The binder covered a mostly helical surface of a bacterial antibiotic biosynthesis monooxygenase, where exposed phenylalanines, a leucine and a neighbouring strand methionine formed a hydrophobic patch edged by charged residues. Binder helices 3 and 4 lay across it. All structures and binding effects described here were computed, and none was measured.

Target: MVIQYVRYKIEKEDAEKFIAAHRKASEELDNSEVCLGHELTQCEEDPERFILRIEWSSVEDHMNGFRKSVQFRKVFEQIGFFLDAVEEMNHYHLTDIASRRAKGNDIPLSGV

Starting binder, the first lead: MDKMKKLRKKMAKVAKKIGKESGEDTSKVEKVLSELFDMIANGDDSNKNEIYYLTYILFEAILAIKVKSRHKKRLRKLYMELVEELFKRYRN

A model of the two together, with the target as the first chain:
């Protein structure tokens, strides 16, 4: 598994169009077996900044599988006009440094 | 057509200028640019998935250029003109 981060700077007048285009691209990402998840986040301190986070099964599956697919063509047709807004785009491997706090109640078996 | 020929020439010129002035290796940009425009020039609409793939690879190669210069900014603007022309040609 690899994580792709795409950092955007989107002019305020384009934000609604950008989000709408991304929502359509999201449908095509959902149709791909090699896309394990994705989210679009907006910066609290600067609402013109967004980060797209995409989890791919592998770099190979992204580069040689998804990018050659019909789903990629449809994604590109939705978001291609916004490539000028990309400030950074890279793939990252998880290290073993990770932690996640449990949300909600304990699993029933935890008290045994 | 005429816009595509102009874009190819402009992008190739800017990429070579970056390489000459910065000393940075721009060979990937030049190689992908050549492959992409040769495929466009063949005029085969069955190739549009490959054209979009190469167009995205070109973007990655441009973004990977380390020097922050007016020539890189110009190359990115020319890239967006290319994307616009491709959508006019292939987007339904």
């Amino acid at each position: 598994m690899v994580i792709q981060y795409v950092r955007y700077k989107i002019e305020k007048e384009d934000a609604e169009k950008f989000i709408a285009a991304h929502r359509k691209a999201s449908e095509e990402l959902d149709n791909s077996e090699v896309c394990l998840g994705h989210e679009l986040t907006q910066c609290e301190e600067d609402p013109e900044r967004f980060i797209l986070r995409i989890e791919w099964s592998s770099v190979e599956d992204h580069m040689n599988g998804f990018r050659k697919s019909v789903q990629f063509r449809k994604v590109f047709e939705q978001i291609g006009f916004f490539l000028d807004a990309v400030e950074e785009m890279n793939h990252y491997h998880l290290t073993d440094i990770a932690s996640r706090r449990a949300k909600g109640n304990d699993i029933p078996l935890s008290g045994v | 057509m005429d816009k595509m020929k102009k874009l190819r020439k402009k992008m190739a010129k800017v990429a070579k200028k970056i390489g000459k002035e910065s000393g940075e290796d721009t060979s990937k940009v030049e190689k992908v640019l050549s492959e992409l425009f040769d495929m466009i020039a063949n005029g085969d609409d069955s190739n549009k998935n490959e054209i979009y793939y190469l167009t995205y690879i070109l973007f990655e190669a441009i973004l990977a250029i380390k020097v922050k210069s007016r020539h890189k900014k110009r190359l990115r603007k020319l890239y967006m003109e290319l994307v616009e022309e491709l959508f006019k040609r292939y987007r339904n």

## Mutant 1: Y52H

Binder Y52, on helix 3, lay against target R73, F76 and E77 and hydrogen-bonded to E77. Y52H was predicted to weaken binding. Histidine kept R73 and F76 but lost E77, and its smaller, more polar ring probably covered this surface less well.

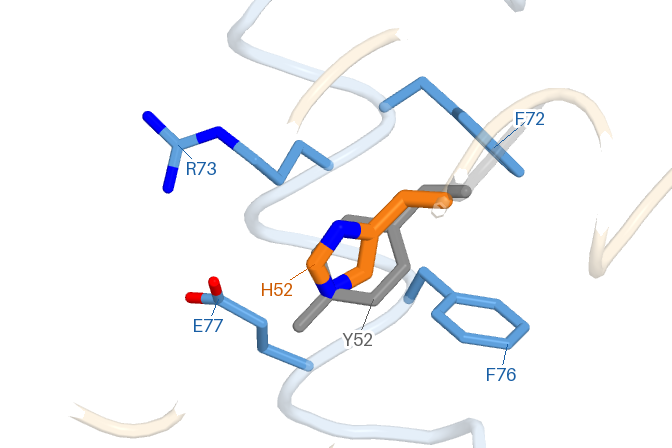
Y52H near target R73, F76 and E77, with the old side chain gray, the new one orange and target residues blue. Dashes in these pictures mark polar contacts in a single prediction; some don't hold up in repeat predictions, and the text doesn't count them.

## Mutant 2: F59W

Binder F59, on helix 3, rested on target L83, V86 and M89. Against the current lead, F59W was far weaker in the prediction. The mutant could not be placed reliably on the target, perhaps because tryptophan was too large for this hydrophobic site.

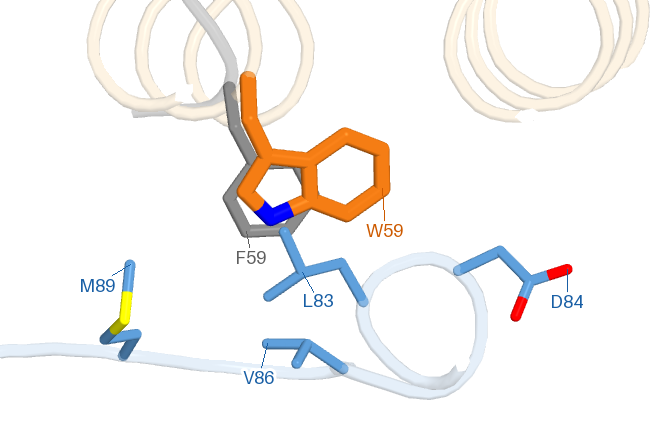
F59W near target L83, V86 and M89.

## Mutant 3: F87I

Binder F87, on helix 4, contacted target F76, E77, G80 and F81. The F87I mutant's predicted affinity rose above that of the current lead, and the edit was carried forward. Isoleucine kept these contacts except G80, which binder V83 picked up. Binder Y56 gained a hydrogen bond to target Q4 and left F76, while binder E60 lost its salt bridge to target R67. A smaller side chain may have let the helices settle more comfortably.

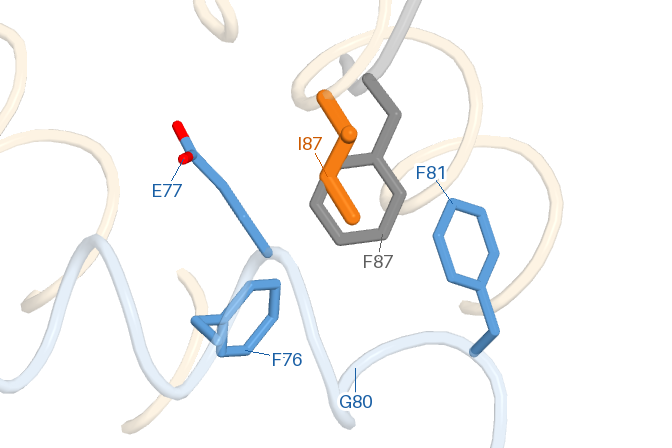
F87I near target F76, E77, G80 and F81.

## Mutant 4: Y52F/R91G

Binder Y52 hydrogen-bonded to target E77, and binder R91, on helix 4, lay against E77 and bonded to its backbone. Y52F/R91G left predicted binding about as it was, and the lead was kept. Both bonds disappeared, although the binder's N92 backbone formed another to E77. Phenylalanine still covered target R73 and F76, suggesting that the six-membered ring mattered more than its hydroxyl.

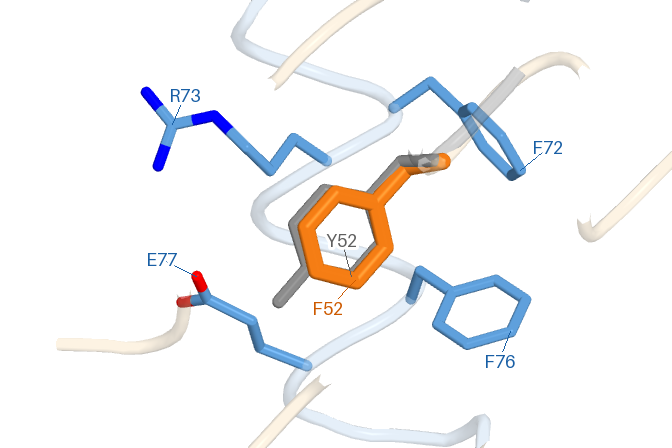
Y52F near target R73, F76 and E77.

## Mutant 5: Y53F/R91E

Binder Y53, on helix 3, leaned on target R67 and K68, while binder R91 engaged target E77. Compared with the current lead, Y53F/R91E was modelled as much weaker. Phenylalanine kept the tyrosine's contacts, but glutamate made no lasting contact. Binder Y56 traded target Q4 for F76, binder I87 left F76, and the salt bridge from binder E60 returned. Repulsion between the new glutamate and target E77 was plausible, though neither edit was tested alone.

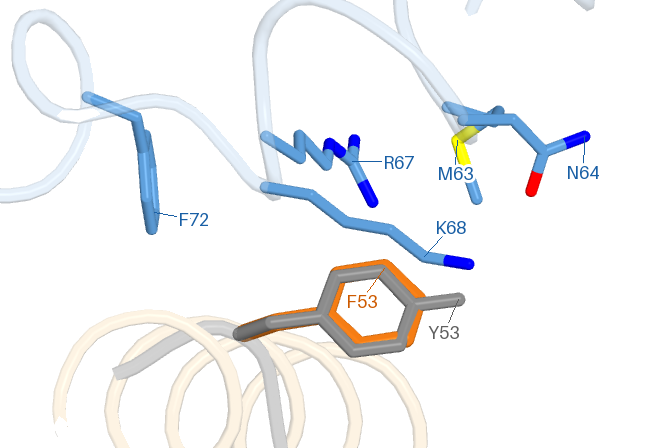
Y53F near target R67 and K68.

## Mutant 6: V83P

Binder V83, within helix 4, touched target F76 and G80. The computed affinity of V83P fell below that of the current lead. Proline kept these contacts, but binder I87 lost target F76, while binder Y56 reached F76 and binder E60 reached target M89. Lacking a backbone NH, proline probably distorted the helix.

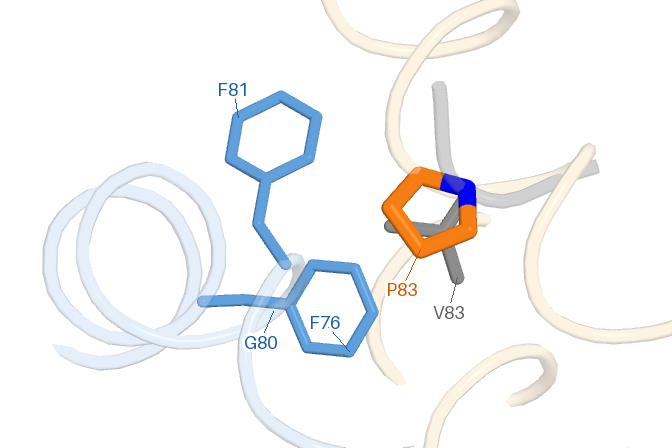
V83P near target F76, G80 and F81.

## Mutant 7: E60V/R91A

Binder E60, on helix 3, only grazed target M63 and M89 in the current lead, and binder R91 bonded to the backbone of target E77. E60V/R91A made little difference to predicted binding and was not kept. Valine brushed M89, and alanine touched E77 without the bond, so neither original side chain appeared essential.

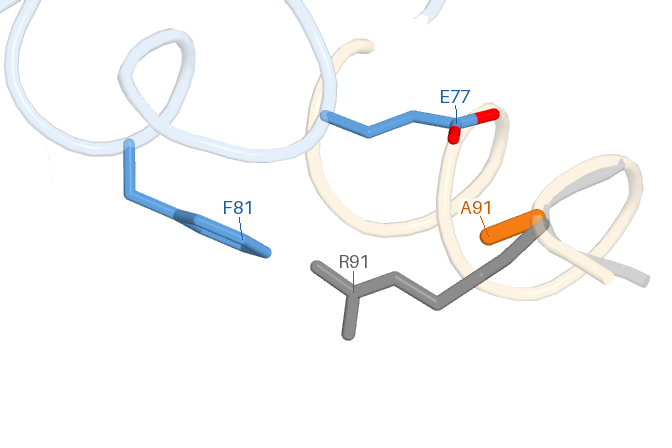
R91A near target E77 and F81.

## Mutant 8: R91G

This edit alone removed the binder arginine that lay against target E77 and bonded to its backbone. R91G and the current lead were predicted to be about equivalent, and the lead stood. Glycine scarcely reached E77. The arginine's bond probably added little, as is common for exposed polar contacts that compete with water.

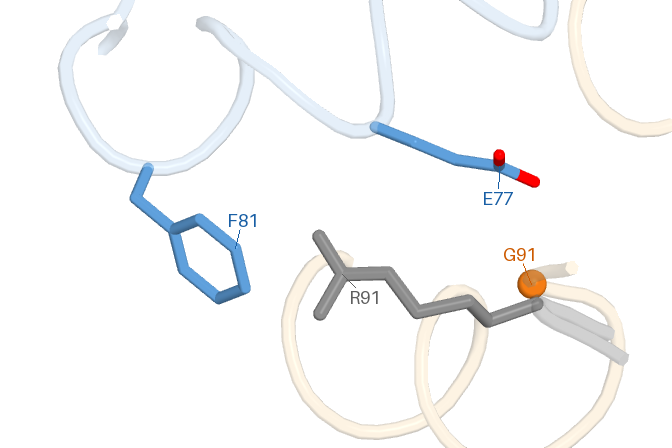
R91G near target E77 and F81.

## Mutant 9: E60D

Binder E60 made only glancing contact with target M63 and M89. The E60D mutant's expected affinity stayed level with the current lead, which was retained. Aspartate merely skimmed M89, and shortening such a loosely engaged side chain presumably cost little.

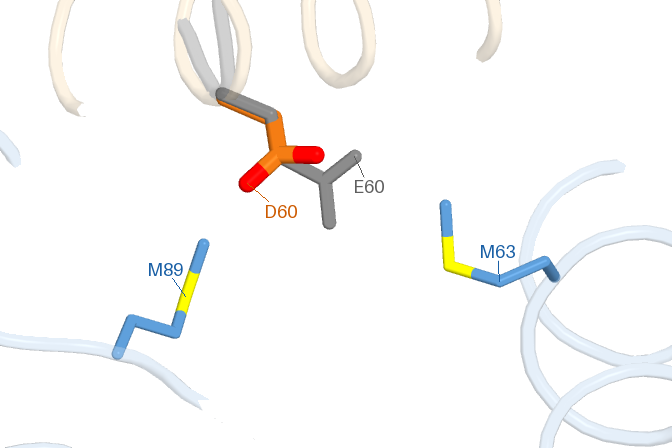
E60D near target M63 and M89.

## Mutant 10: Y56M/F59H

Binder Y56, on helix 3, hydrogen-bonded to target Q4 and contacted M63, R67, F72 and M89. Binder F59 sat on target L83, V86 and M89. Y56M/F59H left modelled binding about unchanged and was not adopted. Methionine gave up Q4 and M63 but added F76 and L83, while histidine lost M89 and bonded to the L83 backbone. Binder E60 regained target R67 and M89. Gains and losses may have cancelled.

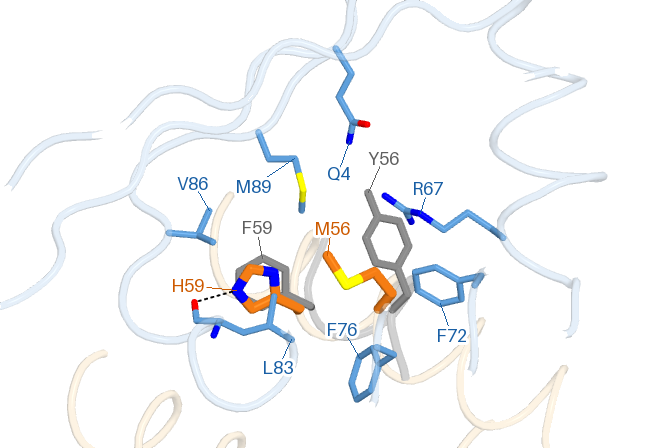
Y56M/F59H near target R67, F72, F76, L83, V86 and M89.

## Mutant 11: I87W

Binder I87 nestled against target F76, E77 and F81. Relative to the current lead, I87W was computed to bind more weakly. Tryptophan kept only F81, and binder V83 lost target G80, although binder L63 reached target E88. As with the original phenylalanine, a bulky ring here seemed to hinder helix 4 from seating.

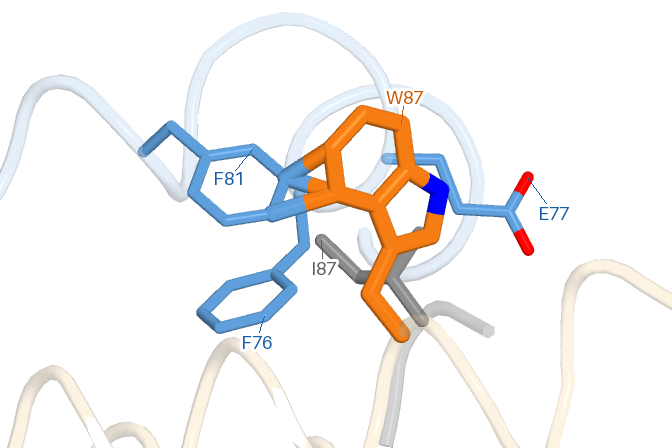
I87W near target F76, E77 and F81.

## Mutant 12: Y52E/R76Y

Binder Y52 covered target R73, F76 and E77, and binder R76, on helix 4, hydrogen-bonded to the backbone of target L83 and V86. The predicted affinity of Y52E/R76Y sank far below that of the current lead. No dependable binding arrangement emerged. Replacing a ring with an acid beside target E77, or losing the arginine's backbone bonds, could each have been responsible.

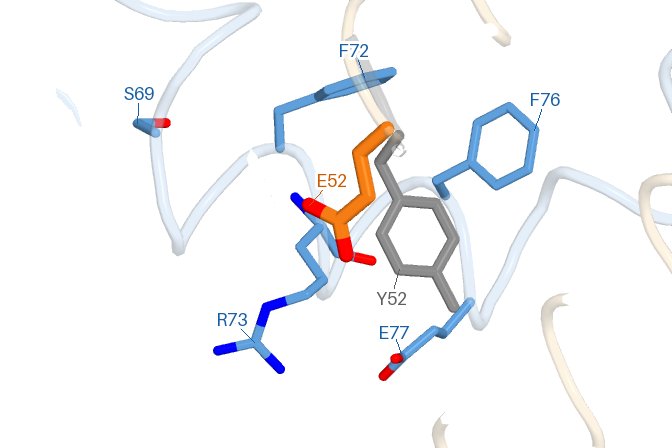
Y52E, laid onto the earlier design's pose, near target R73, F76 and E77.

## Mutant 13: Y56M/Y79F

Binder Y56 bonded to target Q4 and lay against M63, R67, F72 and M89, while binder Y79, on helix 4, touched target L83. Y56M/Y79F strengthened predicted binding and became the current lead. Methionine spanned R67, F72, F76, L83 and M89, and phenylalanine stayed on L83. Binder E60 recovered its salt bridge to target R67 and its contact with M89, and binder L63 met target E88. Less polar side chains probably suited the hydrophobic patch, but neither edit could be credited separately.

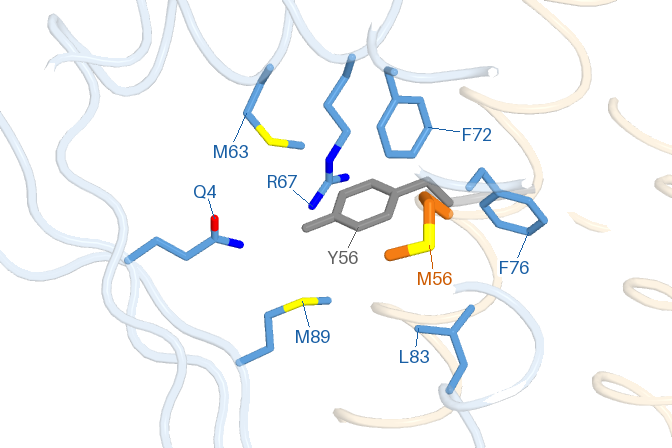
Y56M near target R67, F72, F76, L83 and M89.

## Mutant 14: I87A

Binder I87 still contacted target F76, E77 and F81. Set beside the current lead, I87A was roughly equivalent in predicted binding and was not kept. Alanine hardly reached F81, binder V83 shifted from target G80 to F81, and binder Y52 and R91 lost their bonds to E77. The contacts did not explain this tolerance, but avoiding bulk here may have mattered more than filling space.

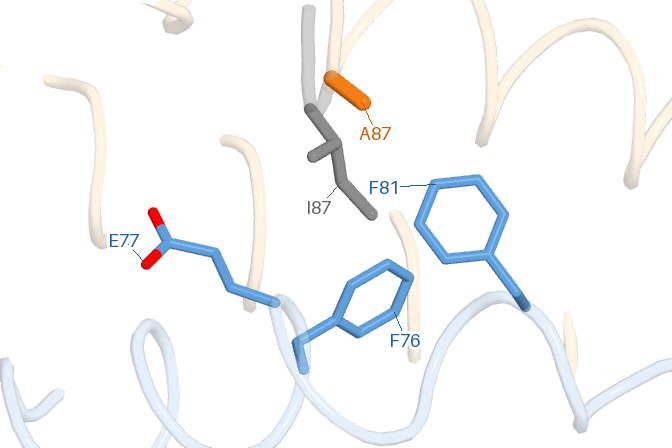
I87A near target F76, E77 and F81.

## Mutant 15: Y90F

Binder Y90, on helix 4, had no consistent contact with the target. The Y90F mutant's computed affinity matched that of the current lead, which remained in place. Phenylalanine only brushed target E77, so the position was probably too peripheral for the hydroxyl to matter.

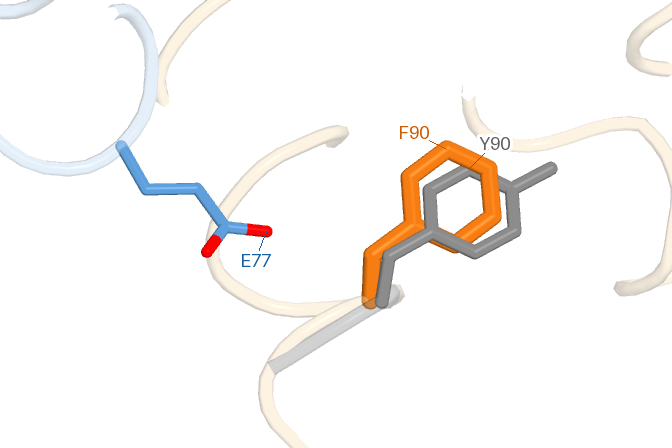
Y90F near target E77.

## Mutant 16: E60D/M80Q

Binder E60 paired with target R67 and touched M89, while binder M80, on helix 4, lay across target F81, L83 and D84. E60D/M80Q had little effect on predicted binding and was set aside. Aspartate kept the salt bridge, and glutamine bonded to the backbone of target G80, F81 and D84. Binder Y53 gained a hydrogen bond to target N64, and binder K77 a salt bridge to D84, but binder M56 lost target M89. New polar contacts apparently offset the lost hydrophobic ones.

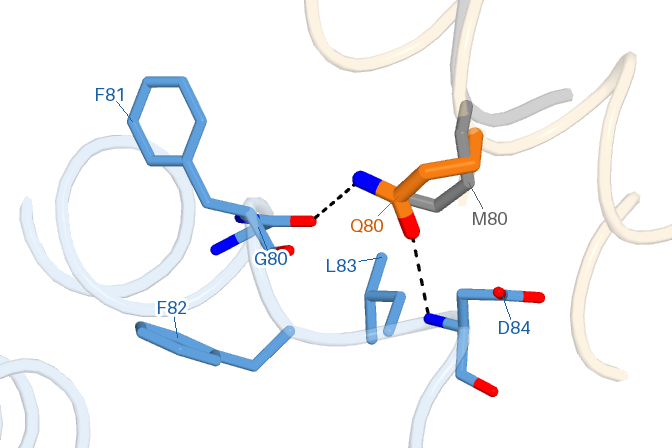
M80Q near target G80, F81, L83 and D84.

## Mutant 17: R76W/M80R

Binder R76 hydrogen-bonded to the backbone of target L83, D84 and V86, and binder M80 covered target F81, L83 and D84. Against the current lead, R76W/M80R was predicted to be weaker. Both new side chains contacted only D84, the arginine through a salt bridge. That pairing probably could not repay the lost backbone bonds and hydrophobic cover, though the edits were not separated.

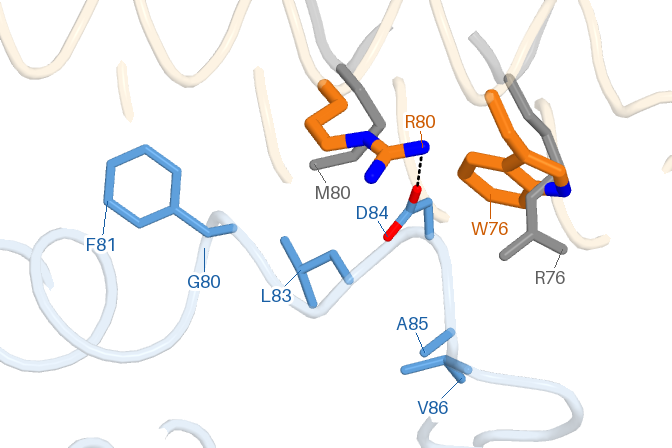
R76W/M80R near target F81, L83, D84 and V86.

## Mutant 18: T26V/E60D

Binder T26 sat in a loop without stable target contact, and binder E60 engaged target R67 and M89. The modelled affinity of T26V/E60D stayed level with the current lead, and neither edit was retained. Valine likewise stayed off the target, and aspartate lost M89 but kept the salt bridge, so either acid seemed adequate.

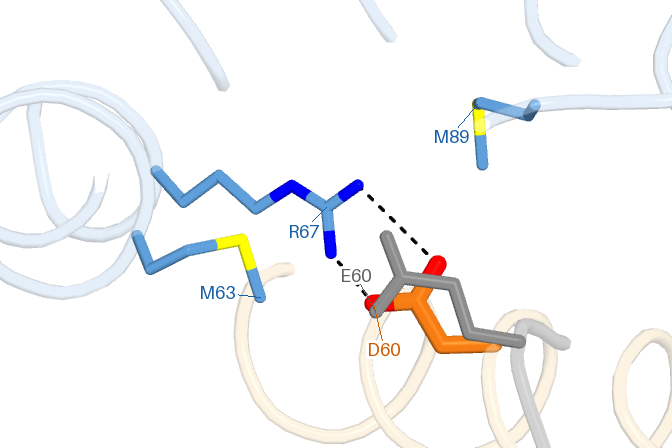
E60D near target M63, R67 and M89.

## Mutant 19: M56Q/F59L

Binder M56 spanned target R67, F72, F76, L83 and M89, beside binder F59 on target L83, V86 and M89. M56Q/F59L greatly weakened predicted binding. Glutamine hydrogen-bonded to R67 but lost F72, F76 and L83, leucine lost M89, and binder L63 left target E88. Together the edits probably uncovered too much of the hydrophobic patch.

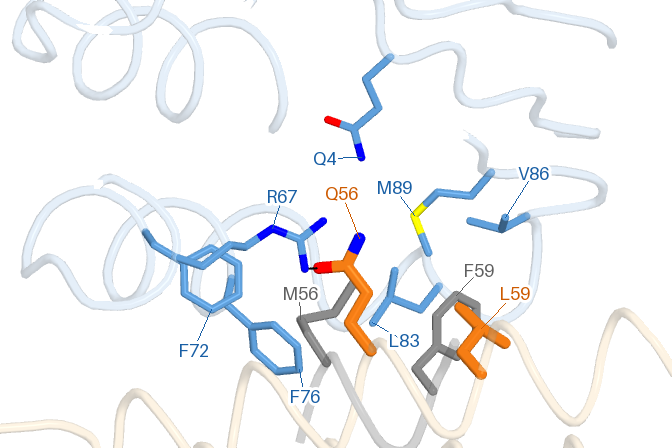
M56Q/F59L near target R67, F72, F76, L83, V86 and M89.

## What the target favored

The best design came from mutant 13 and carried Y56M/Y79F/F87I. It was predicted to bind far better than the starting binder, with a confidently modelled interface.

Final binder: MDKMKKLRKKMAKVAKKIGKESGEDTSKVEKVLSELFDMIANGDDSNKNEIYYLTMILFEAILAIKVKSRHKKRLRKLFMELVEELIKRYRN

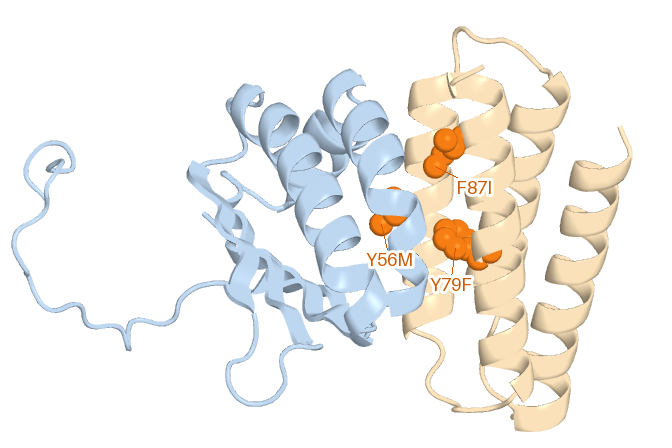
The final complex, with the target pale blue, the binder pale orange and side chains that differ from the start as orange spheres.

The predictions favored hydrophobic cover of target F72, F76, F81, L83 and M89. On binder helix 3, this meant tyrosine or phenylalanine at 52, methionine at 56 and phenylalanine at 59. On helix 4, it meant phenylalanine at 79 (tested only with Y56M), valine at 83, and isoleucine or alanine at 87. Binder R76 appeared worth keeping for its bonds to the target backbone, although it was never changed alone. Binder position 80 accepted methionine or glutamine, and positions 60, 90 and 91 allowed some variation.

The predictions disfavored tryptophan at binder position 59, large rings at 87, histidine at 52 and proline at 83. Paired edits also cautioned against placing acids near target E77 and against thinning the hydrophobic cover from binder positions 56 and 59 together.